Student: The target is the 23S rRNA methyltransferase RlmB: MPLLVVLDRITDVRNFGAIARTAECLGADAIVVPSRGSARINADAMKTSAGALNFLPICREPNLKDTLRFLKDSGLQIVACTEKAEKTLAENDLTGPIAILMGSEEDGISPEYMKFADTQALIPMAGQVESLNVSVAAAICLYEVVRQRG

The starting minibinder is: MKRNKNATPEEIQAAVVPLVFMSQLRATVEDSDTEEEVVAKFRERLARAPATPLEREFIRAAFAEYLEARRAAR

Predicted structure:
Amino acid sequence: MPLLVVLDRITDVRNFGAIARTAECLGADAIVVPSRGSARINADAMKTSAGALNFLPICREPNLKDTLRFLKDSGLQIVACTEKAEKTLAENDLTGPIAILMGSEEDGISPEYMKFADTQALIPMAGQVESLNVSVAAAICLYEVVRQRG
Amino acid sequence: MKRNKNATPEEIQAAVVPLVFMSQLRATVEDSDTEEEVVAKFRERLARAPATPLEREFIRAAFAEYLEARRAAR
């Protein structure tokens, strides 16, 4: 069952490495990033990934809009993880072929990419801190997909 | 915009394979490469790919689109 992670404007190499580690461990097929405005694969990224970047394909896409369109046309559900969603992760059907779309901590997902989302989902939070680190948010989203697939 | 809901998981996986393949191929292509050199790189990589016949069809289609785009940009 296809599982992709699409990252918009994730530039911190340690966050990228942690996302790659989690994605590899949880059985994602690839990470997709724009060729510009994404984290470099350097020694810090490799270290924080615990070597996951040796196994998990990283697709640097020259036009992320065209890639999102291709994924959708191919049958993948584009799931945007955003605090602006009305439904939580668990309230959505995440059992099928999925590309999880994540944005920057500061600006979220670019509006031009949000248009491709079939599903918007939020992580329910109970505390005083208003946001999660993006690598932690990605891990929670990925785990909910894995949990629903059984 | 409409998601294709009729594809089987195997068909969807076979359609996603060219995404990874083409990303890896593009990383090896240089601006100075002739079209003949790009085709040679494609053939060599495809020959080694652990791909099903269906996946190979999708890879060839993706490469054809890439070549057309590259010709138009040059």

All structures and effects on binding here are a model's predictions, not measurements.

What happens with the binder edits glutamine 13 to arginine, valine 20 to alanine and arginine 26 to methionine?

Tutor: By the model, this mutant is much less likely to bind, and it cannot be placed reliably. Originally, Gln13 touches the target's Pro2 and Val20 covers its Pro57 and Cys59. Arg26 forms a salt bridge with the target's Glu61, hydrogen-bonds to its Arg60 backbone and rests on Pro62. Methionine lacks the charge for that role.

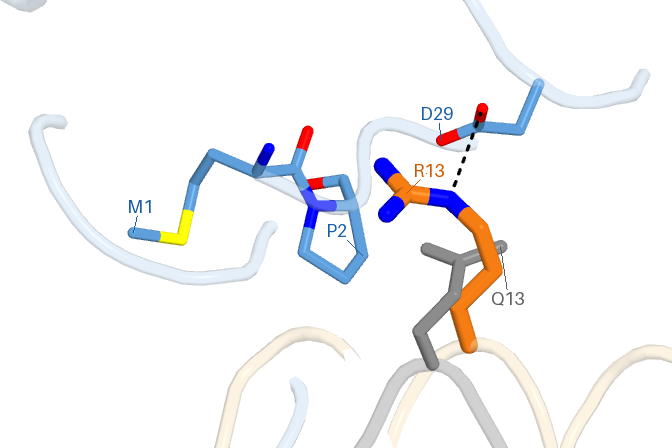
Glutamine 13 to arginine near target Pro2 and Asp29, with the old side chain gray, the new orange and target residues blue. In every panel, a dashed line is a polar contact in that particular model; the discussion ignores those that don't recur across predictions.

Student: And alanine 7 to leucine with arginine 26 to tyrosine?

Tutor: Binding is predicted to be far less likely, again without a dependable placement. Ala7 only grazed the target's Ser74, so losing Arg26's salt bridge is the likelier cause.

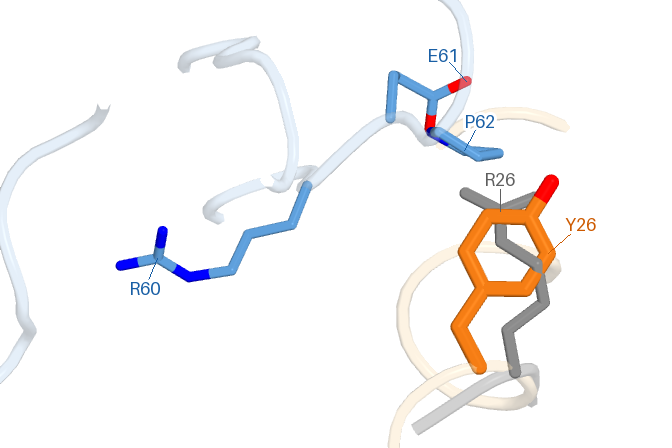
Arginine 26 to tyrosine beside target Arg60, Glu61 and Pro62.

Student: What about isoleucine 12 to valine and glutamate 65 to arginine?

Tutor: The model finds this more likely to bind, making it the best design so far. Val12 keeps isoleucine's contacts with the target's Pro2, Gly75, Leu76 and Pro97. Arg65 brushes the target's Phe70, where glutamate had no steady partner, and the binder's Met1 gains a backbone hydrogen bond to target Lys72. Either edit could be responsible.

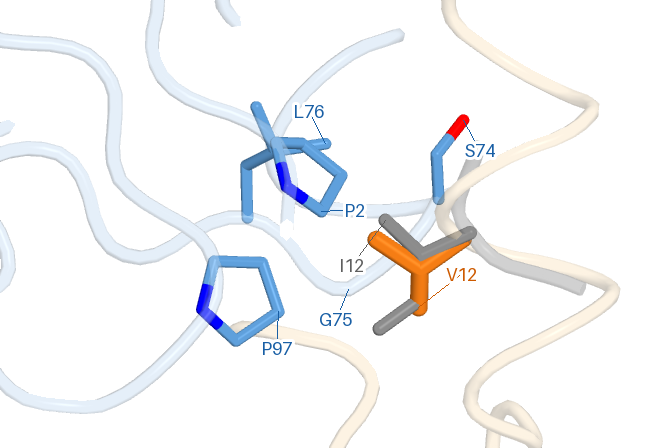
Isoleucine 12 to valine among target Pro2, Gly75, Leu76 and Pro97.

Student: Building on that, methionine 1 to tyrosine and arginine 3 to glutamine?

Tutor: That mutant is less likely to bind, by the model. Met1 lay against the target's Lys72 and Phe116, while Arg3 hydrogen-bonded to its Gly75 backbone and lay along Leu76, Gln77 and Asp118. Neither replacement holds a steady contact, and the binder's Asn4 loses its backbone bond to Lys72, suggesting the whole tail loosens.

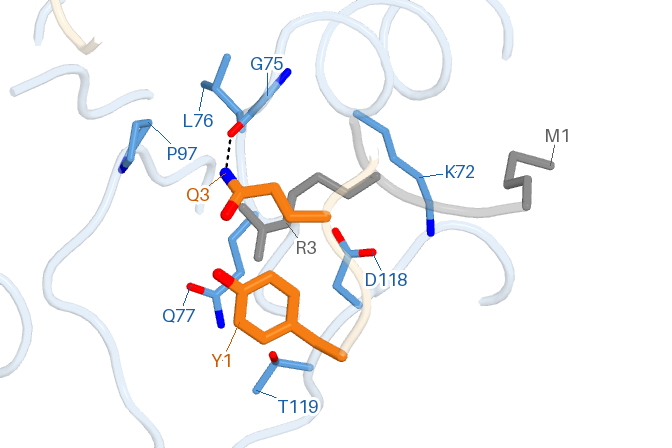
Methionine 1 to tyrosine and arginine 3 to glutamine near target Lys72, Gly75 and Asp118.

Student: How do valine 12 to tyrosine and glutamine 13 to valine fare?

Tutor: They make binding more likely in the prediction, and both are kept. The binder shifts: Tyr12 meets the target's Pro2 and Asp29, while Val13 loses glutamine's contact with Pro2. The binder's Pro9 now reaches Pro2, and its Glu11 reaches the target's Gly75 and Pro97, perhaps compensating for Met1 letting go.

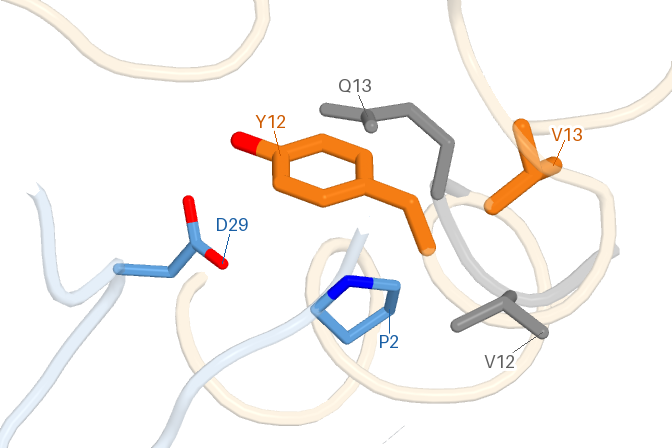
Valine 12 to tyrosine and glutamine 13 to valine near target Pro2 and Asp29, with the old binder laid onto the new pose.

Student: Then glutamate 11 to phenylalanine with tyrosine 12 to alanine?

Tutor: The modelled chance of binding falls sharply. The binder moves again, Phe11 merely skims the target's Ser74 in place of Gly75 and Pro97, and Ala12 touches only Pro97. Alanine may be too small for this largely nonpolar patch.

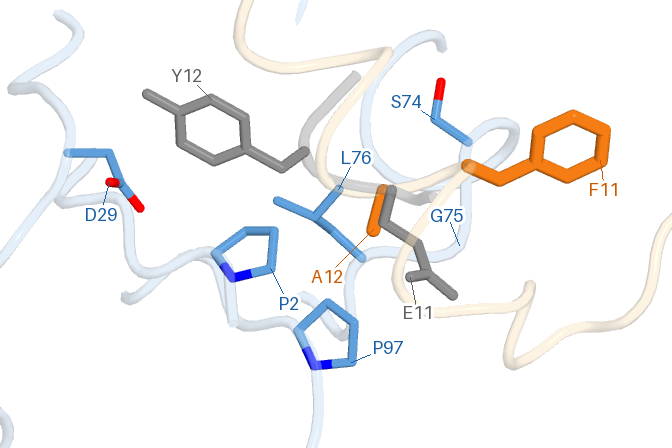
Glutamate 11 to phenylalanine and tyrosine 12 to alanine near target Pro2, Ser74 and Pro97.

Student: What of serine 23 to asparagine and arginine 26 to histidine?

Tutor: This is much less likely to bind than the best design so far, by the model. Asn23 still touches the target's Cys59, but His26 keeps none of arginine's contacts. Shorter and mostly uncharged, it probably cannot bridge to the target's Glu61.

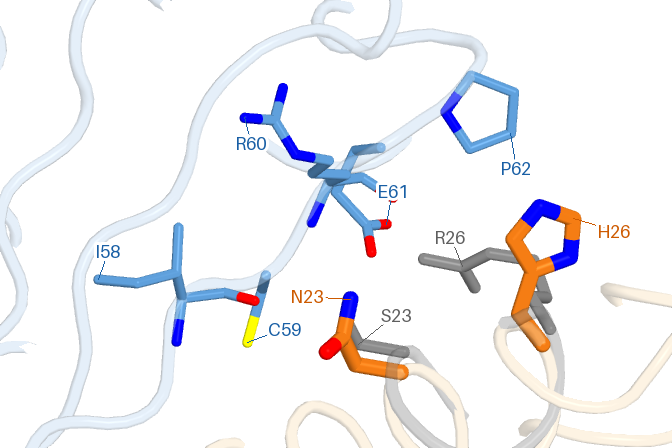
Serine 23 to asparagine and arginine 26 to histidine along target Cys59 to Pro62.

Student: Suppose we make tyrosine 12 to valine, proline 18 to alanine and alanine 62 to serine?

Tutor: The model rates binding more likely, so this becomes the best design so far. In a shifted pose, Val12 sits against the target's Pro2, Leu76 and Pro97, and Met1 regains Lys72 and Phe116, while the binder's Pro9 and Glu11 disengage. Ala18 gives up a faint touch on target Phe70 and Ser62 acquires one. Removing a proline may steady the first helix, but no edit is tested alone.

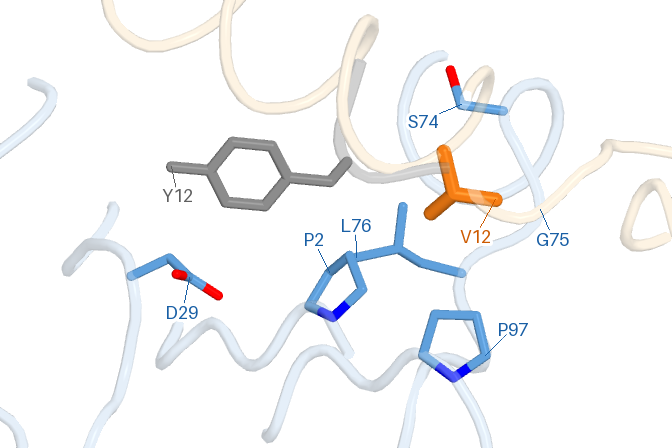
Tyrosine 12 to valine near target Pro2, Asp29, Leu76 and Pro97.

Student: From there, arginine 3 to glutamine, serine 23 to valine and arginine 65 to proline?

Tutor: Predicted binding becomes much less likely. Gln3 keeps most of arginine's contacts and Val23 still meets the target's Cys59. However, Pro65 loses the target's Phe70, and Arg26 slips off its Pro62. Proline may disrupt the binder's third helix.

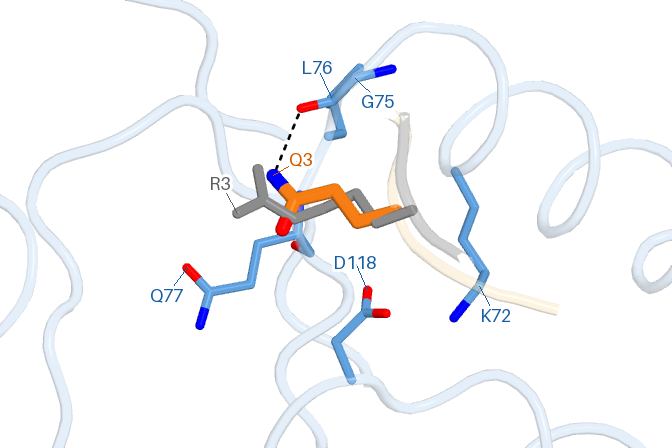
Arginine 3 to glutamine beside target Gly75, Leu76, Gln77 and Asp118.

Student: And alanine 7 to glycine, alanine 15 to leucine and arginine 26 to lysine?

Tutor: Together they leave the binder far less likely to bind, by the model. Leu15 adds the target's Ser74 to alanine's Phe70 contact, but the binder shifts, and Gly7 and Met1 lose touch. Lys26 only grazes the target's Glu61, so positive charge alone may not replace arginine's reach and hydrogen bonding.

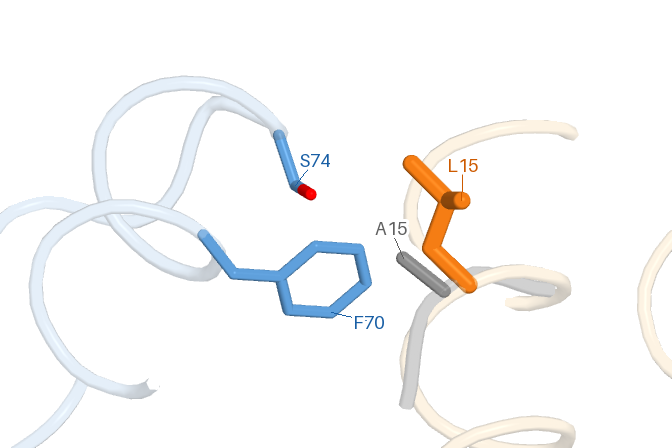
Alanine 15 to leucine beside target Phe70 and Ser74.

Student: What about valine 20 to phenylalanine with arginine 26 to tyrosine?

Tutor: The model considers it less likely to bind. Phe20 keeps the target's Cys59 but trades Pro57 for Asp29 and Ala30, and Tyr26 retains only Pro62. The binder's Val13 and Val16 also lose nonpolar contacts, possibly because the larger ring props up their helix.

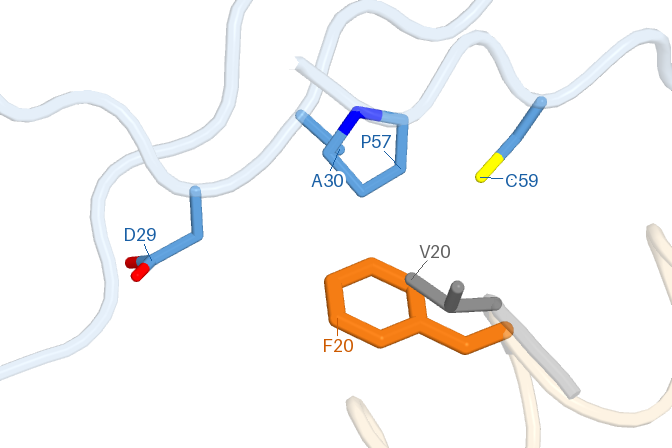
Valine 20 to phenylalanine among target Asp29, Ala30, Pro57 and Cys59.

Student: And methionine 1 to arginine with arginine 26 to phenylalanine?

Tutor: Binding is less likely here, by the model. Arg1 gains a salt bridge with the target's Asp73, but leaves Phe116 and approaches the similarly charged Arg69. Phe26 rests on the target's Pro62 without arginine's polar bonds.

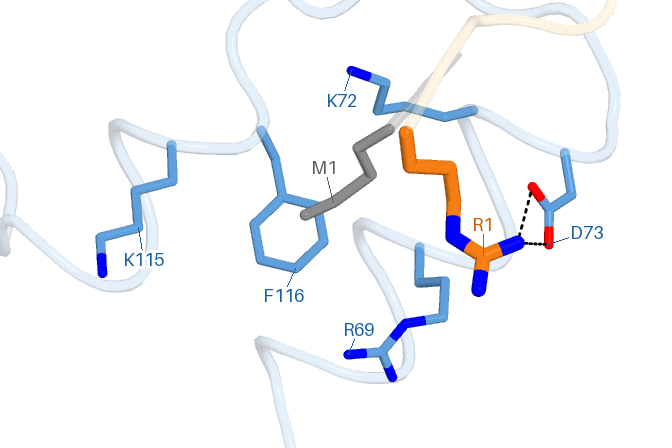
Methionine 1 to arginine near target Arg69, Asp73 and Phe116.

Student: How about valine 12 to leucine and leucine 19 to glutamate?

Tutor: The prediction is much less likely binding, with no trustworthy arrangement. Leucine resembles the isoleucine tolerated at 12, so I suspect Glu19. Leu19 lightly touched a mostly nonpolar target surface, including Leu4, Val32, Phe70 and Leu71, where a charge would be costly, especially near Glu61.

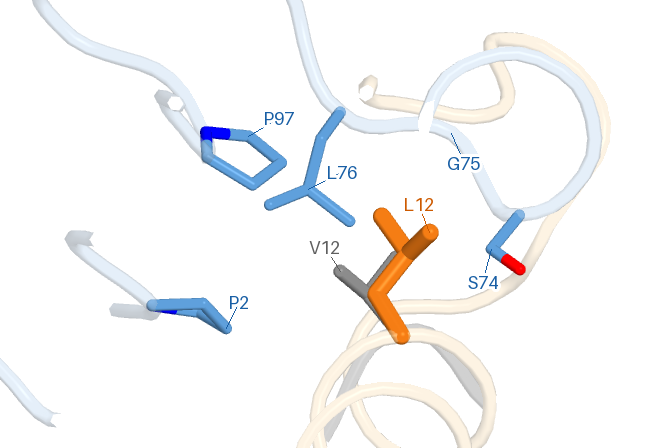
Valine 12 to leucine near target Pro2, Leu76 and Pro97, with the mutant laid onto the earlier pose.

Student: What follows from arginine 3 to alanine, arginine 26 to glutamine and serine 62 to tyrosine?

Tutor: A mutant much less likely to bind, by the model. Ala3 has only a backbone bond to the target's Asp118, Met1 detaches, and Gln26 just skims its old partners. Tyr62 hydrogen-bonds to the target's Glu61 and leans on Phe70, but the gains apparently cannot offset the losses.

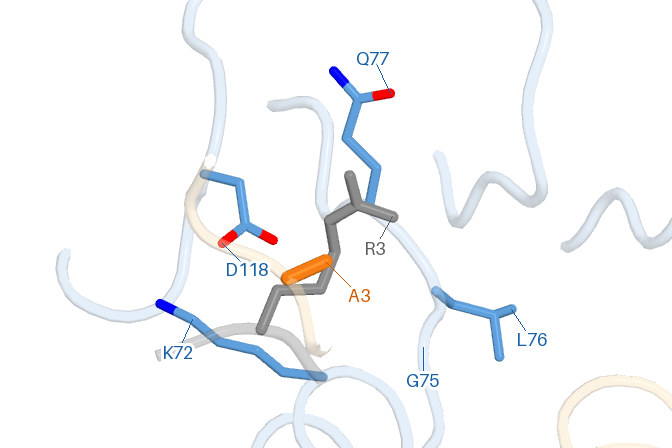
Arginine 3 to alanine near target Gly75, Gln77 and Asp118.

Student: And alanine 15 to valine with serine 23 to lysine?

Tutor: The model makes binding far less likely and finds no convincing placement. Ala15 sat against the target's Phe70 and Ser23 against its Cys59, so larger side chains may crowd the helix.

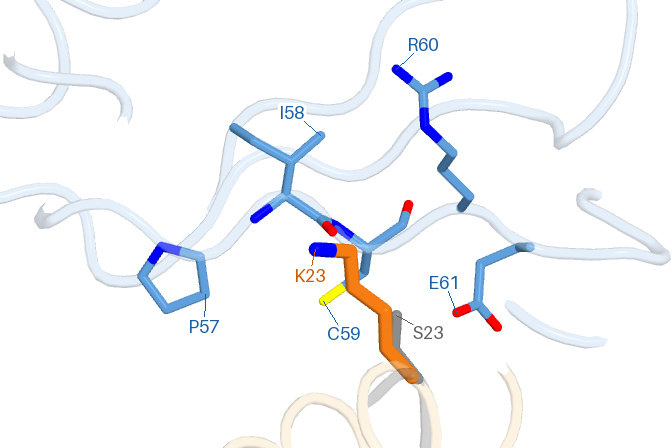
Serine 23 to lysine along target Pro57 to Glu61, with the mutant laid onto the earlier pose.

Student: What about asparagine 4 to glutamine, leucine 19 to serine and arginine 65 to glutamate?

Tutor: This is much less likely to bind, by the model, and its position is uncertain. Asn4 hydrogen-bonded to the target's Lys72 and Asp73 backbones, and Arg65 lay on its Phe70. Serine probably leaves Leu19's greasy patch uncovered, though any of the edits could contribute.

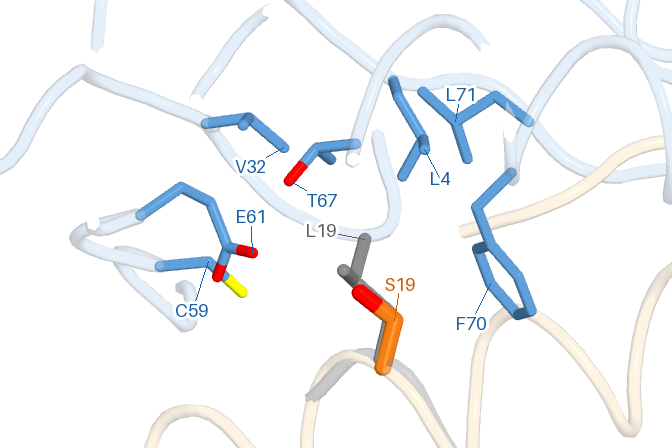
Leucine 19 to serine near target Leu4, Val32 and Phe70, with the mutant laid onto the earlier pose.

Student: Which design is best overall?

Tutor: The one carrying Val12, Val13, Ala18, Ser62 and Arg65, predicted to be far more likely to bind than the start: MKRNKNATPEEVVAAVVALVFMSQLRATVEDSDTEEEVVAKFRERLARAPATPLEREFIRASFARYLEARRAAR

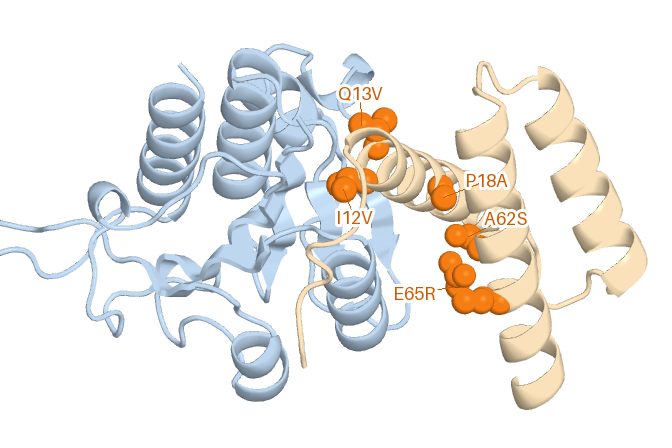
The final complex, with the target pale blue, the binder pale orange and side chains differing from the start as orange spheres.

Student: So what does this target want from a binder?

Tutor: The predictions favor arginine at binder position 26, facing the target's Arg60, Glu61 and Pro62. Every mutant replacing it fares worse, though each carries other edits too. Along the first helix, they favor valines at 12, 13, 16 and 20 over the target's Pro2, Leu4, Leu76, Pro97, Pro57 and Cys59, with nonpolar Leu19 and small residues at 15 and 23. The binder's Met1, Arg3 and Asn4 hold the target's loop region around Lys72 to Gly75, largely through backbone hydrogen bonds, while Arg65 covers Phe70. With the same caution about combined edits, they argue against polar residues at 19, bulk at 15, 20 or 23, alanine at 3 or 12, and proline at 65.